The starting design was an antibody Fv set against a mostly helical face of a MoaD/ThiS family protein from Eubacteriaceae. Every structure and binding outcome here was predicted by computation, and none was measured.

Target: MICVKYKGELRNITGAEVENIECRNMKELLLLLRKKYGRKALKAMQRCHIVVNGKRADSNFKFKDRDEVVFIPVCCGG

Starting design: VH: EVQLVESGGGLVQPGGSLRLSCAASGFTFSDYDMHWVRQAPGKGLEWVASIDTDDGDTSYADSVKGRFTISADTSKNTAYLQMNSLRAEDTAVYYCAREGGADEYEGLGAFDYWGQGTLVTVSS VL: DIQMTQSPSSLSASVGDRVTITCRASQSMITLAAWYQQKPGKAPKLLIYSDDDLESGVPSRFSGSRSGTDFTLTISSLQPEDFATYYCQQFNGSLYTFGQGTKVEIK

Structure prediction before any mutation:
Amino acid sequence: MICVKYKGELRNITGAEVENIECRNMKELLLLLRKKYGRKALKAMQRCHIVVNGKRADSNFKFKDRDEVVFIPVCCGG
Amino acid sequence: EVQLVESGGGLVQPGGSLRLSCAASGFTFSDYDMHWVRQAPGKGLEWVASIDTDDGDTSYADSVKGRFTISADTSKNTAYLQMNSLRAEDTAVYYCAREGGADEYEGLGAFDYWGQGTLVTVSS
Amino acid sequence: DIQMTQSPSSLSASVGDRVTITCRASQSMITLAAWYQQKPGKAPKLLIYSDDDLESGVPSRFSGSRSGTDFTLTISSLQPEDFATYYCQQFNGSLYTFGQGTKVEIK
Repeated sequence: MICVKYKGELRNITGAEVENIECRNMKELLLLLRKKYGRKALKAMQRCHIVVNGKRADSNFKFKDRDEVVFIPVCCGG
Repeated sequence: EVQLVESGGGLVQPGGSLRLSCAASGFTFSDYDMHWVRQAPGKGLEWVASIDTDDGDTSYADSVKGRFTISADTSKNTAYLQMNSLRAEDTAVYYCAREGGADEYEGLGAFDYWGQGTLVTVSS
Repeated sequence: DIQMTQSPSSLSASVGDRVTITCRASQSMITLAAWYQQKPGKAPKLLIYSDDDLESGVPSRFSGSRSGTDFTLTISSLQPEDFATYYCQQFNGSLYTFGQGTKVEIK
């Protein structure tokens, strides 16, 4: 079980600030979010850094129970 | 059984227009995203466009933005590619493809079924 | 924009050989990779999706892996029906990019 926090565009798309999700890795999270919130959620995720427990994560990341995943919008101008 | 059948290819002059169709059967059309992928003679694969058949959201390769339009008609289980301002470099076999694996979570970003292709030749 | 560099562009191998094909993506955004087999005059056939998942009906001698931006397709023991062109493909949420292809020929 991981805790996912949405900010900005993803917050609007999901209708949530926080969601608890049962998944084991970043790939599974992408698939679950695509299924639940559609392709627009994946497009928005590409405009985010993904941070797990305060550290930047990539697509190979494997979650531990109670990990905190935050989607942080990439600032414009970058 | 899943089937995708492209049609509408042919010979067209530079600057001309052509509309391709992809008739789909054997699956719930609105559950899957549809794509066009092209292959110039003797060359590799190039993704062209995608459409979410449920909400109509689209994406395009930079090489075709502003010239090509992907669309879908869920009542006919058909995807379309409107190609305008055609150039010689658009000459290719155009494949219709379905995004998705064999099952509910799978195949995101991958094309599990392809049509036979339809040839578009852009030549004077 | 994502670019895919696939290597080698061609190789010759014998039946029974272990074959490895590599793709490198130009960027390290969160992405998913797929691998396709294409025989002359035919549409591509999906082999591997989501980096390392085997498509239904594909023989288990095919496997995929990823390390960061590097993707690898491995054929553990090449069979006569495996002589074809192979393409990697990457998806980043909205854009799709294919590698240039690797032609596998009989030695």

Numbering is sequential along each chain, with HC for heavy and LC for light. Acidic residues met the target's basic ones: HC D33 paired with R34 and R39, HC E99 with R39, HC E104 with K35, HC D57 with K43, and LC D52 and D53 with K27. HC L108 and LC F91 lay against target L42. Each round mutated the template, the best design up to that point.

Round 1 tried LC I30L in CDR-L1. The variant seemed, in the model, to bind about as strongly as the template. Leucine kept the isoleucine's packing on target L30 and I50 and added M45, suggesting that either isomer suited this hydrophobic patch. The template was unchanged.

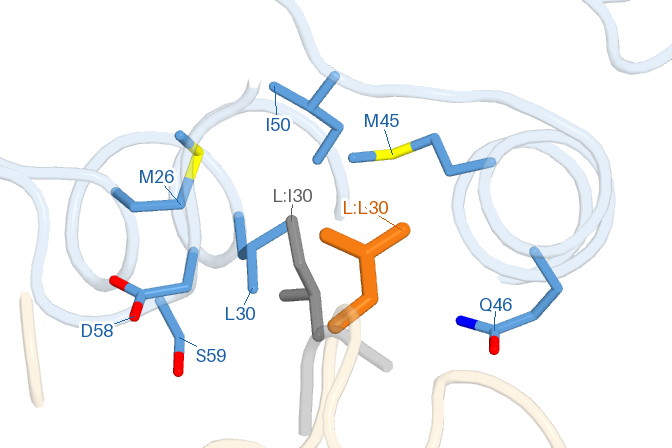
LC I30L near target L30, M45 and I50, with the old side chain gray, the new one orange and target residues blue. In every panel, a dashed line is a polar contact in that particular model; the text follows the consensus of the predictions, so the two can differ.

Round 2 tried LC S94D in CDR-L3, which probably improved predicted binding. Serine had only rested against target K43. Aspartate kept that contact and added a hydrogen bond to Q46 and a backbone-mediated one to R39, while HC D52 and D55 gained salt bridges to target R34 and K40. A small acid plausibly suited these basic surroundings. This became the template.

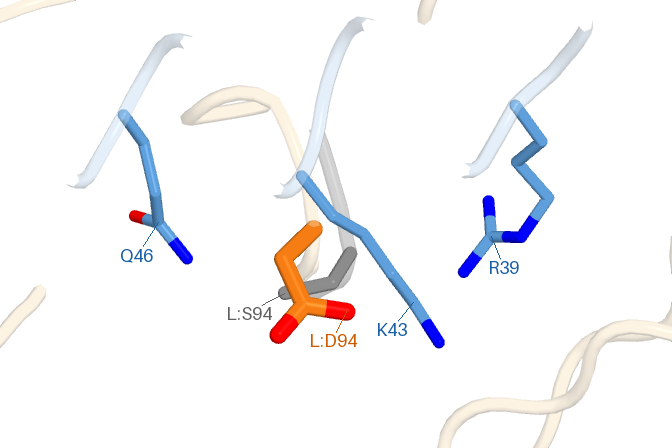
LC S94D with target R39, K43 and Q46.

Round 3 tried HC L108F in CDR-H3, and the modelled complex seemed more loosely bound. Phenylalanine touched the same target residues as leucine (L30, L31, R34 and L42), but HC D52 lost target R39 and HC D55 lost K40. The ring may have been too bulky to leave CDR-H2 properly seated. Leucine was retained.

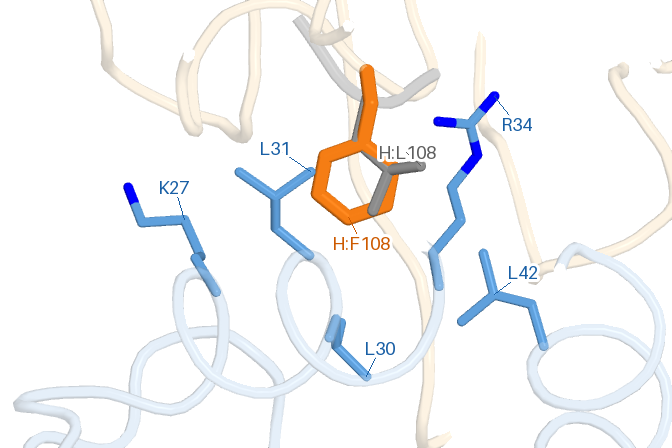
HC L108F among target L30, L31, R34 and L42.

Round 4 placed HC S59T/L108W and LC D51G in the template, shifting predicted binding very unfavorably. The pose moved. HC T59 lacked the serine's hydrogen bonds to target R39 and K43, and LC G51 could not replace the aspartate's salt bridge to K27. HC W108 traded target L31 and R34 for Q46. Any of these could have contributed, and all were dropped.

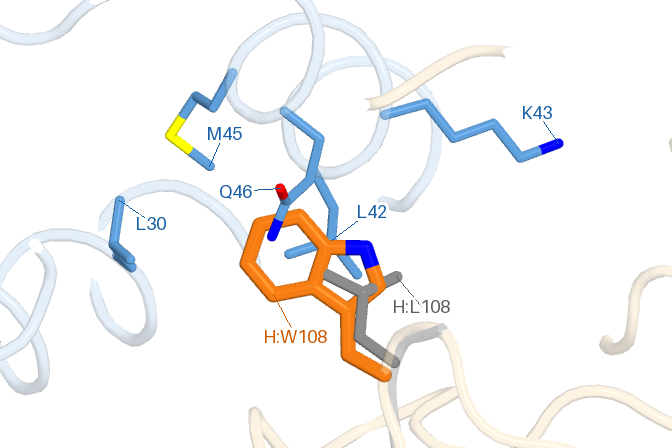
HC L108W near target L30, L42 and Q46, with the old binder laid onto the new pose.

Round 5 tried HC D52E/Y105Q with LC N92S, and computed affinity turned out lower. In CDR-H2, the longer HC E52 formed a salt bridge with target R39 but gave up the aspartate's bonds to R34 and the R39 backbone. HC Q105 still packed on target L31, whereas LC S92 lost the asparagine's hydrogen bond to Q46. The template stood.

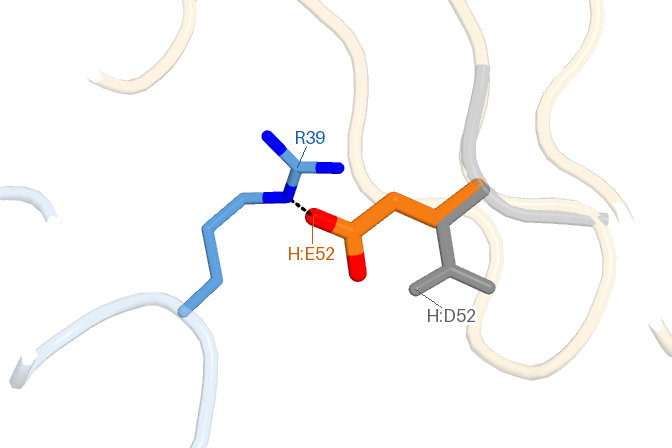
HC D52E beside target R39, with the old binder superposed on the new pose.

Round 6 tried LC F91Q in CDR-L3. The predicted interface was likely far worse than the template's. Glutamine hydrogen-bonded to target Q46, but the ring's packing on L42 was gone, the pose shifted, and HC D33 and D52 both lost target R34. In this setting, a polar contact apparently could not replace the hydrophobic one. It was not kept.

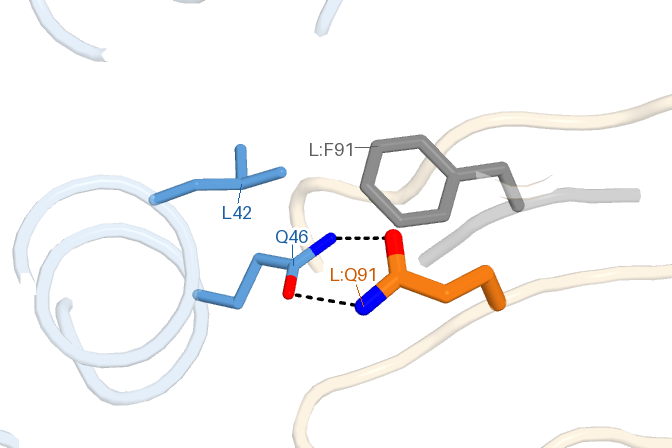
LC F91Q with target L42 and Q46.

Round 7 tried LC I30L/F91Q/N92Y. This variant seemed, by prediction, to bind more strongly than the template. LC L30 moved from the isoleucine's partners, target L30 and M45, to Q46, I50 and D58. LC Q91 now preserved the packing on L42 and hydrogen-bonded to R34. Both mutated residues also made backbone hydrogen bonds with Q46, against which LC Y92 packed in place of the asparagine's hydrogen bond.

Separately, I30L had been neutral in the starting design and F91Q very harmful, so the residues probably depended on one another. N92Y was never isolated and could not be given the credit. All three entered the template.

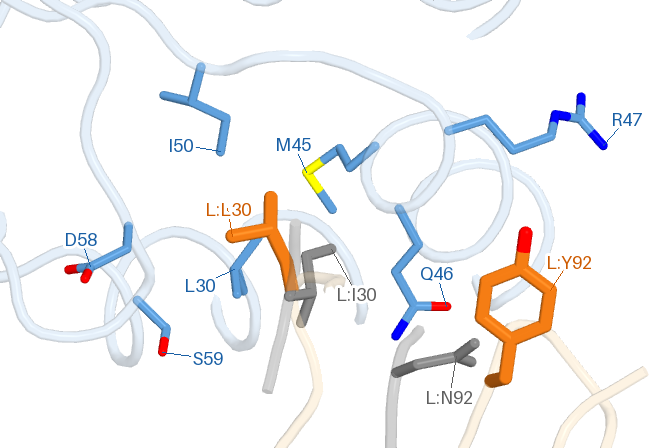
LC I30L and N92Y near target Q46, I50 and D58.

Round 8 tried LC D94E, which probably impaired predicted binding severely. Aspartate had been lying against target R39, while glutamate reached K43 and formed a salt bridge there. HC E99 and LC Q91 both lost target R34. Since the charge was unchanged, the extra length seemed responsible. Aspartate stayed.

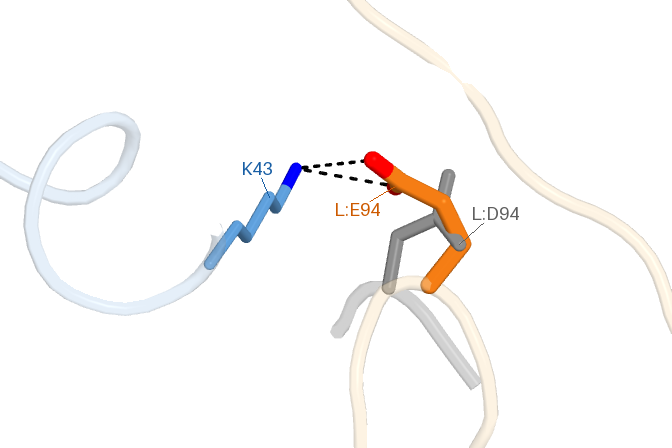
LC D94E beside target K43, with the old binder laid onto the new pose.

Round 9 tried HC Y105F with LC L30V/L32I, and the modelled complex seemed much more loosely bound. Without its hydroxyl, HC F105 in CDR-H3 lost the hydrogen bond to target E28, and it also left K35. The shorter LC V30 gave up Q46, I50 and D58 and only grazed S59. LC I32 kept target L31 but lost K27. These conservative changes each thinned the interface, and none was adopted.

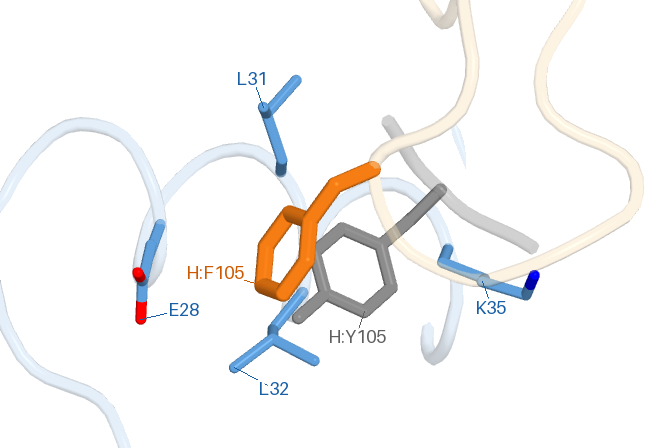
HC Y105F with target E28, L31, L32 and K35.

Round 10 placed LC L32K in the template's CDR-L1, moving predicted binding sharply for the worse. Leucine had packed on target K27 and L31. Lysine found no lasting partner, and the Fv took a different pose. Losing hydrophobic packing while putting a positive charge near K27 was a plausible cause. Leucine remained.

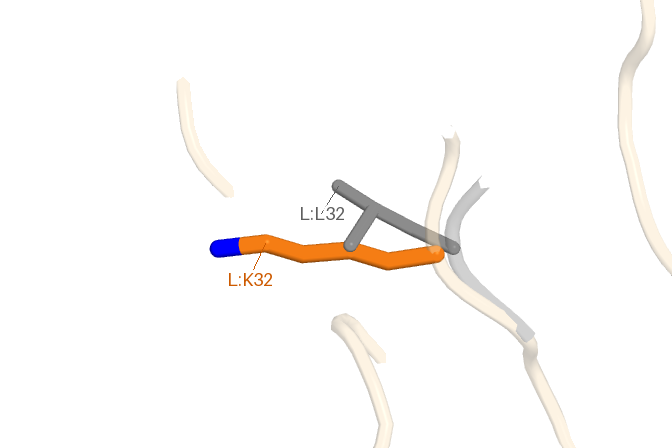
LC L32K, with the old binder laid onto the new pose and no target residue close enough to draw.

Round 11 tried HC L108I with LC L30I/Q91N, and expected affinity came out much lower. HC I108 held target R34 but exchanged K35 for L31. LC I30 still packed on I50 and D58 but lost Q46. LC N91 bonded to Q46 yet lost R34 and L42, perhaps being too short to span them. The template was kept.

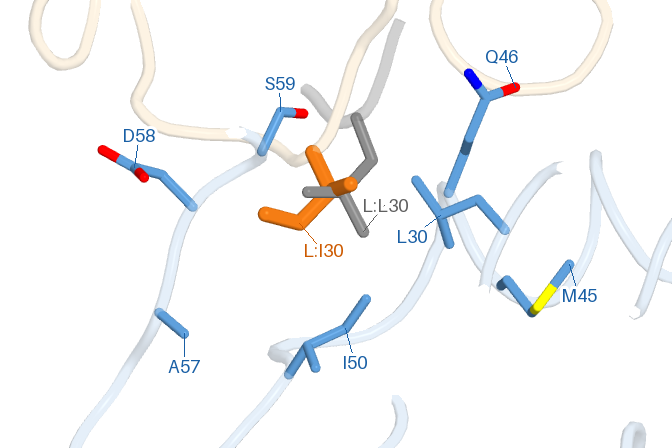
LC L30I near target L30, I50 and D58.

Round 12 tried LC T31H/Q91W/Y92H. The computed interface was likely much poorer than the template's. LC H31 gained a backbone hydrogen bond with target S59, which threonine had only brushed. LC W91 packed on L42 and Q46 without the glutamine's hydrogen bonds, and LC H92 made little of the tyrosine's contact with Q46. The pose shifted and HC D33 lost target R34. The set was discarded.

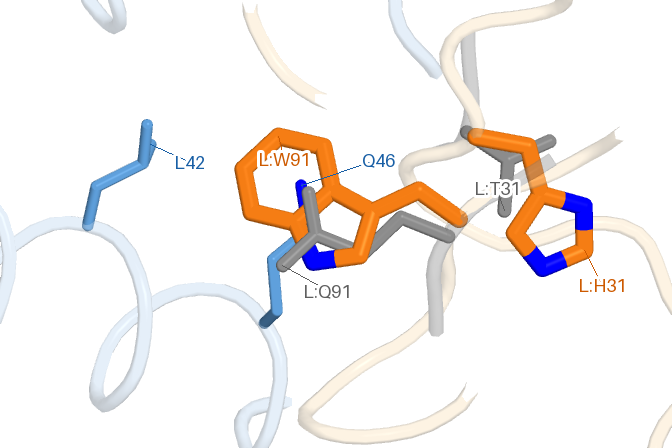
LC Q91W and T31H with target L42 and Q46, the old binder superposed on the new pose.

Round 13 tried HC L108I with LC L30Q/Y92E. In the model, this variant appeared to bind far less strongly than the template. HC I108 kept target R34 and K35 and added L31. LC Q30 packed on target L30, Q46 and I50 but lost D58 and the backbone hydrogen bond, while LC E92 scarcely reached Q46. A weaker grip on Q46 may have mattered, though no mutation was isolated. Nothing was carried forward.

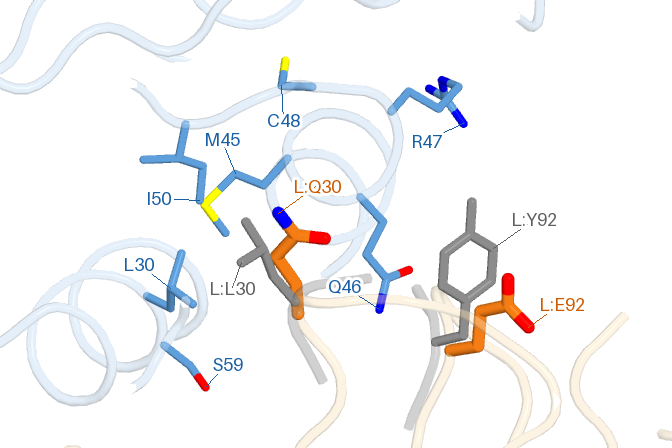
LC L30Q and Y92E near target L30, Q46 and I50.

Round 14 tried LC T31V/Y92W/Y96F, which probably made little difference to predicted binding. LC V31 was as peripheral as threonine, and LC W92 packed on target Q46 as tyrosine had. LC F96 replaced a hydrogen bond to R39 with packing, while HC D33 and E99 gained salt bridges to that arginine, possibly compensating. LC Q91 lost its bond to target R34, so that bond was apparently not essential. The template did not change.

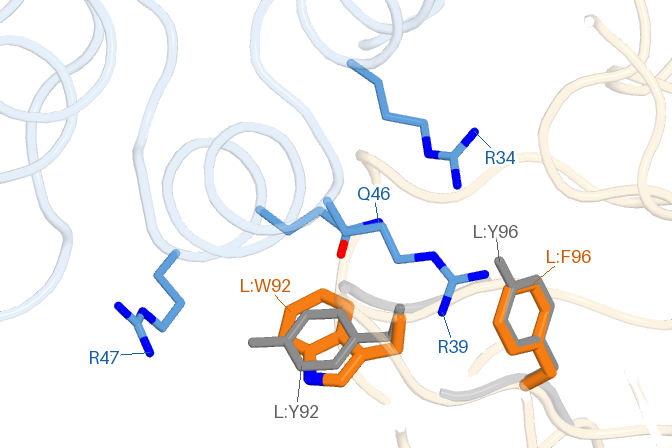
LC Y92W and Y96F with target R39 and Q46.

Round 15 tried HC Y105R with LC L32E/Y92A, and the predicted complex seemed far more loosely bound. No reliable pose emerged, so the new contacts could not be read. The replaced side chains had covered target E28, L31, L32 and K35 (HC Y105), K27 and L31 (LC L32), and Q46 (LC Y92). Swapping that packing for charges and a methyl group may have removed too much support. All were dropped.

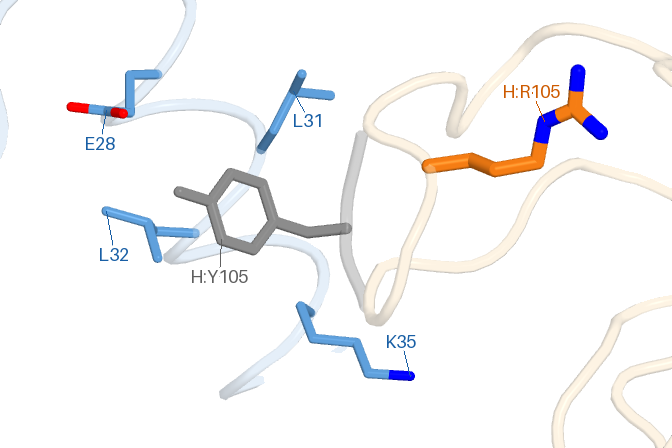
HC Y105R near target E28, L31, L32 and K35, with the variant laid onto the earlier design's pose.

Round 16 placed LC D94L in the template, and modelled binding shifted very unfavorably. Leucine kept the aspartate's packing on target R39 and added K43, but brought no charge to complement them. Together with the serine and glutamate results, this suggested that the position needed both negative charge and a short reach. Aspartate was retained.

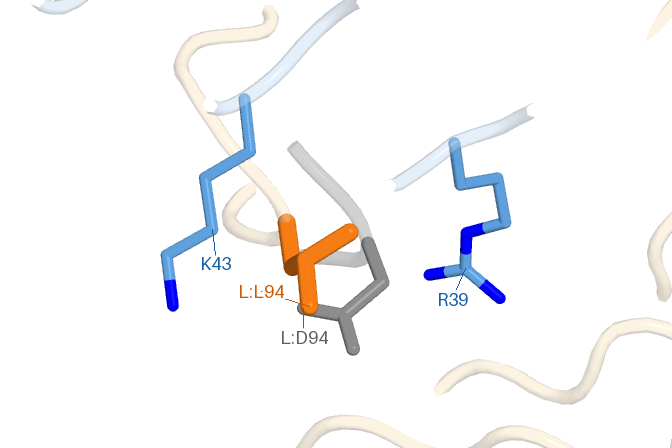
LC D94L with target R39 and K43.

The best design overall came from round 7. It carried LC I30L/F91Q/N92Y/S94D with an unchanged HC and was predicted to bind far better than the start, although its interface was modelled with only moderate confidence.

Final design: VH: EVQLVESGGGLVQPGGSLRLSCAASGFTFSDYDMHWVRQAPGKGLEWVASIDTDDGDTSYADSVKGRFTISADTSKNTAYLQMNSLRAEDTAVYYCAREGGADEYEGLGAFDYWGQGTLVTVSS VL: DIQMTQSPSSLSASVGDRVTITCRASQSMLTLAAWYQQKPGKAPKLLIYSDDDLESGVPSRFSGSRSGTDFTLTISSLQPEDFATYYCQQQYGDLYTFGQGTKVEIK

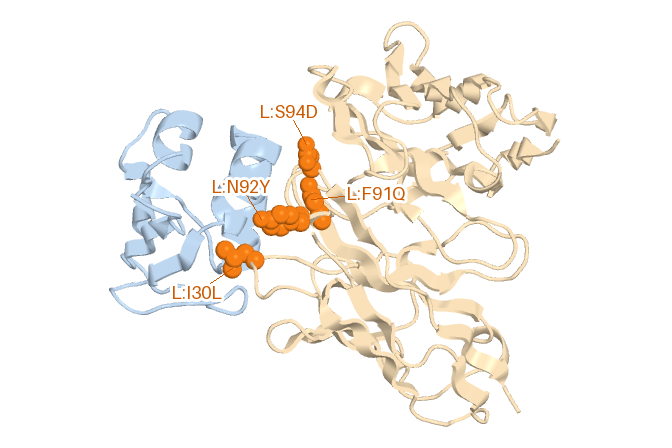
The final complex, with the target pale blue, the binder pale orange and side chains differing from the start as orange spheres.

The predictions favored acidic residues facing the target's basic ones: HC D33 and E99 at R34, HC D57 at R39, and LC D52 and D53 at K27. Beside target R39, they preferred the short aspartate at LC 94. Between these charges, the best design packed LC L32 on target K27 and L31, HC L108 on R34 and K35, and HC Y105 across L31 and L32 with a hydrogen bond to E28. Around target Q46, the favored arrangement was leucine at LC 30, glutamine at LC 91 and a large aromatic at LC 92, taken together.

The predictions argued against glutamate or leucine at LC 94, lysine at LC 32, phenylalanine at HC 108, and glutamine at LC 91 without its accompanying changes. Combinations that shortened the side chains around target Q46 or stripped the packing from HC 105 also fared poorly, though the individual causes remained unresolved.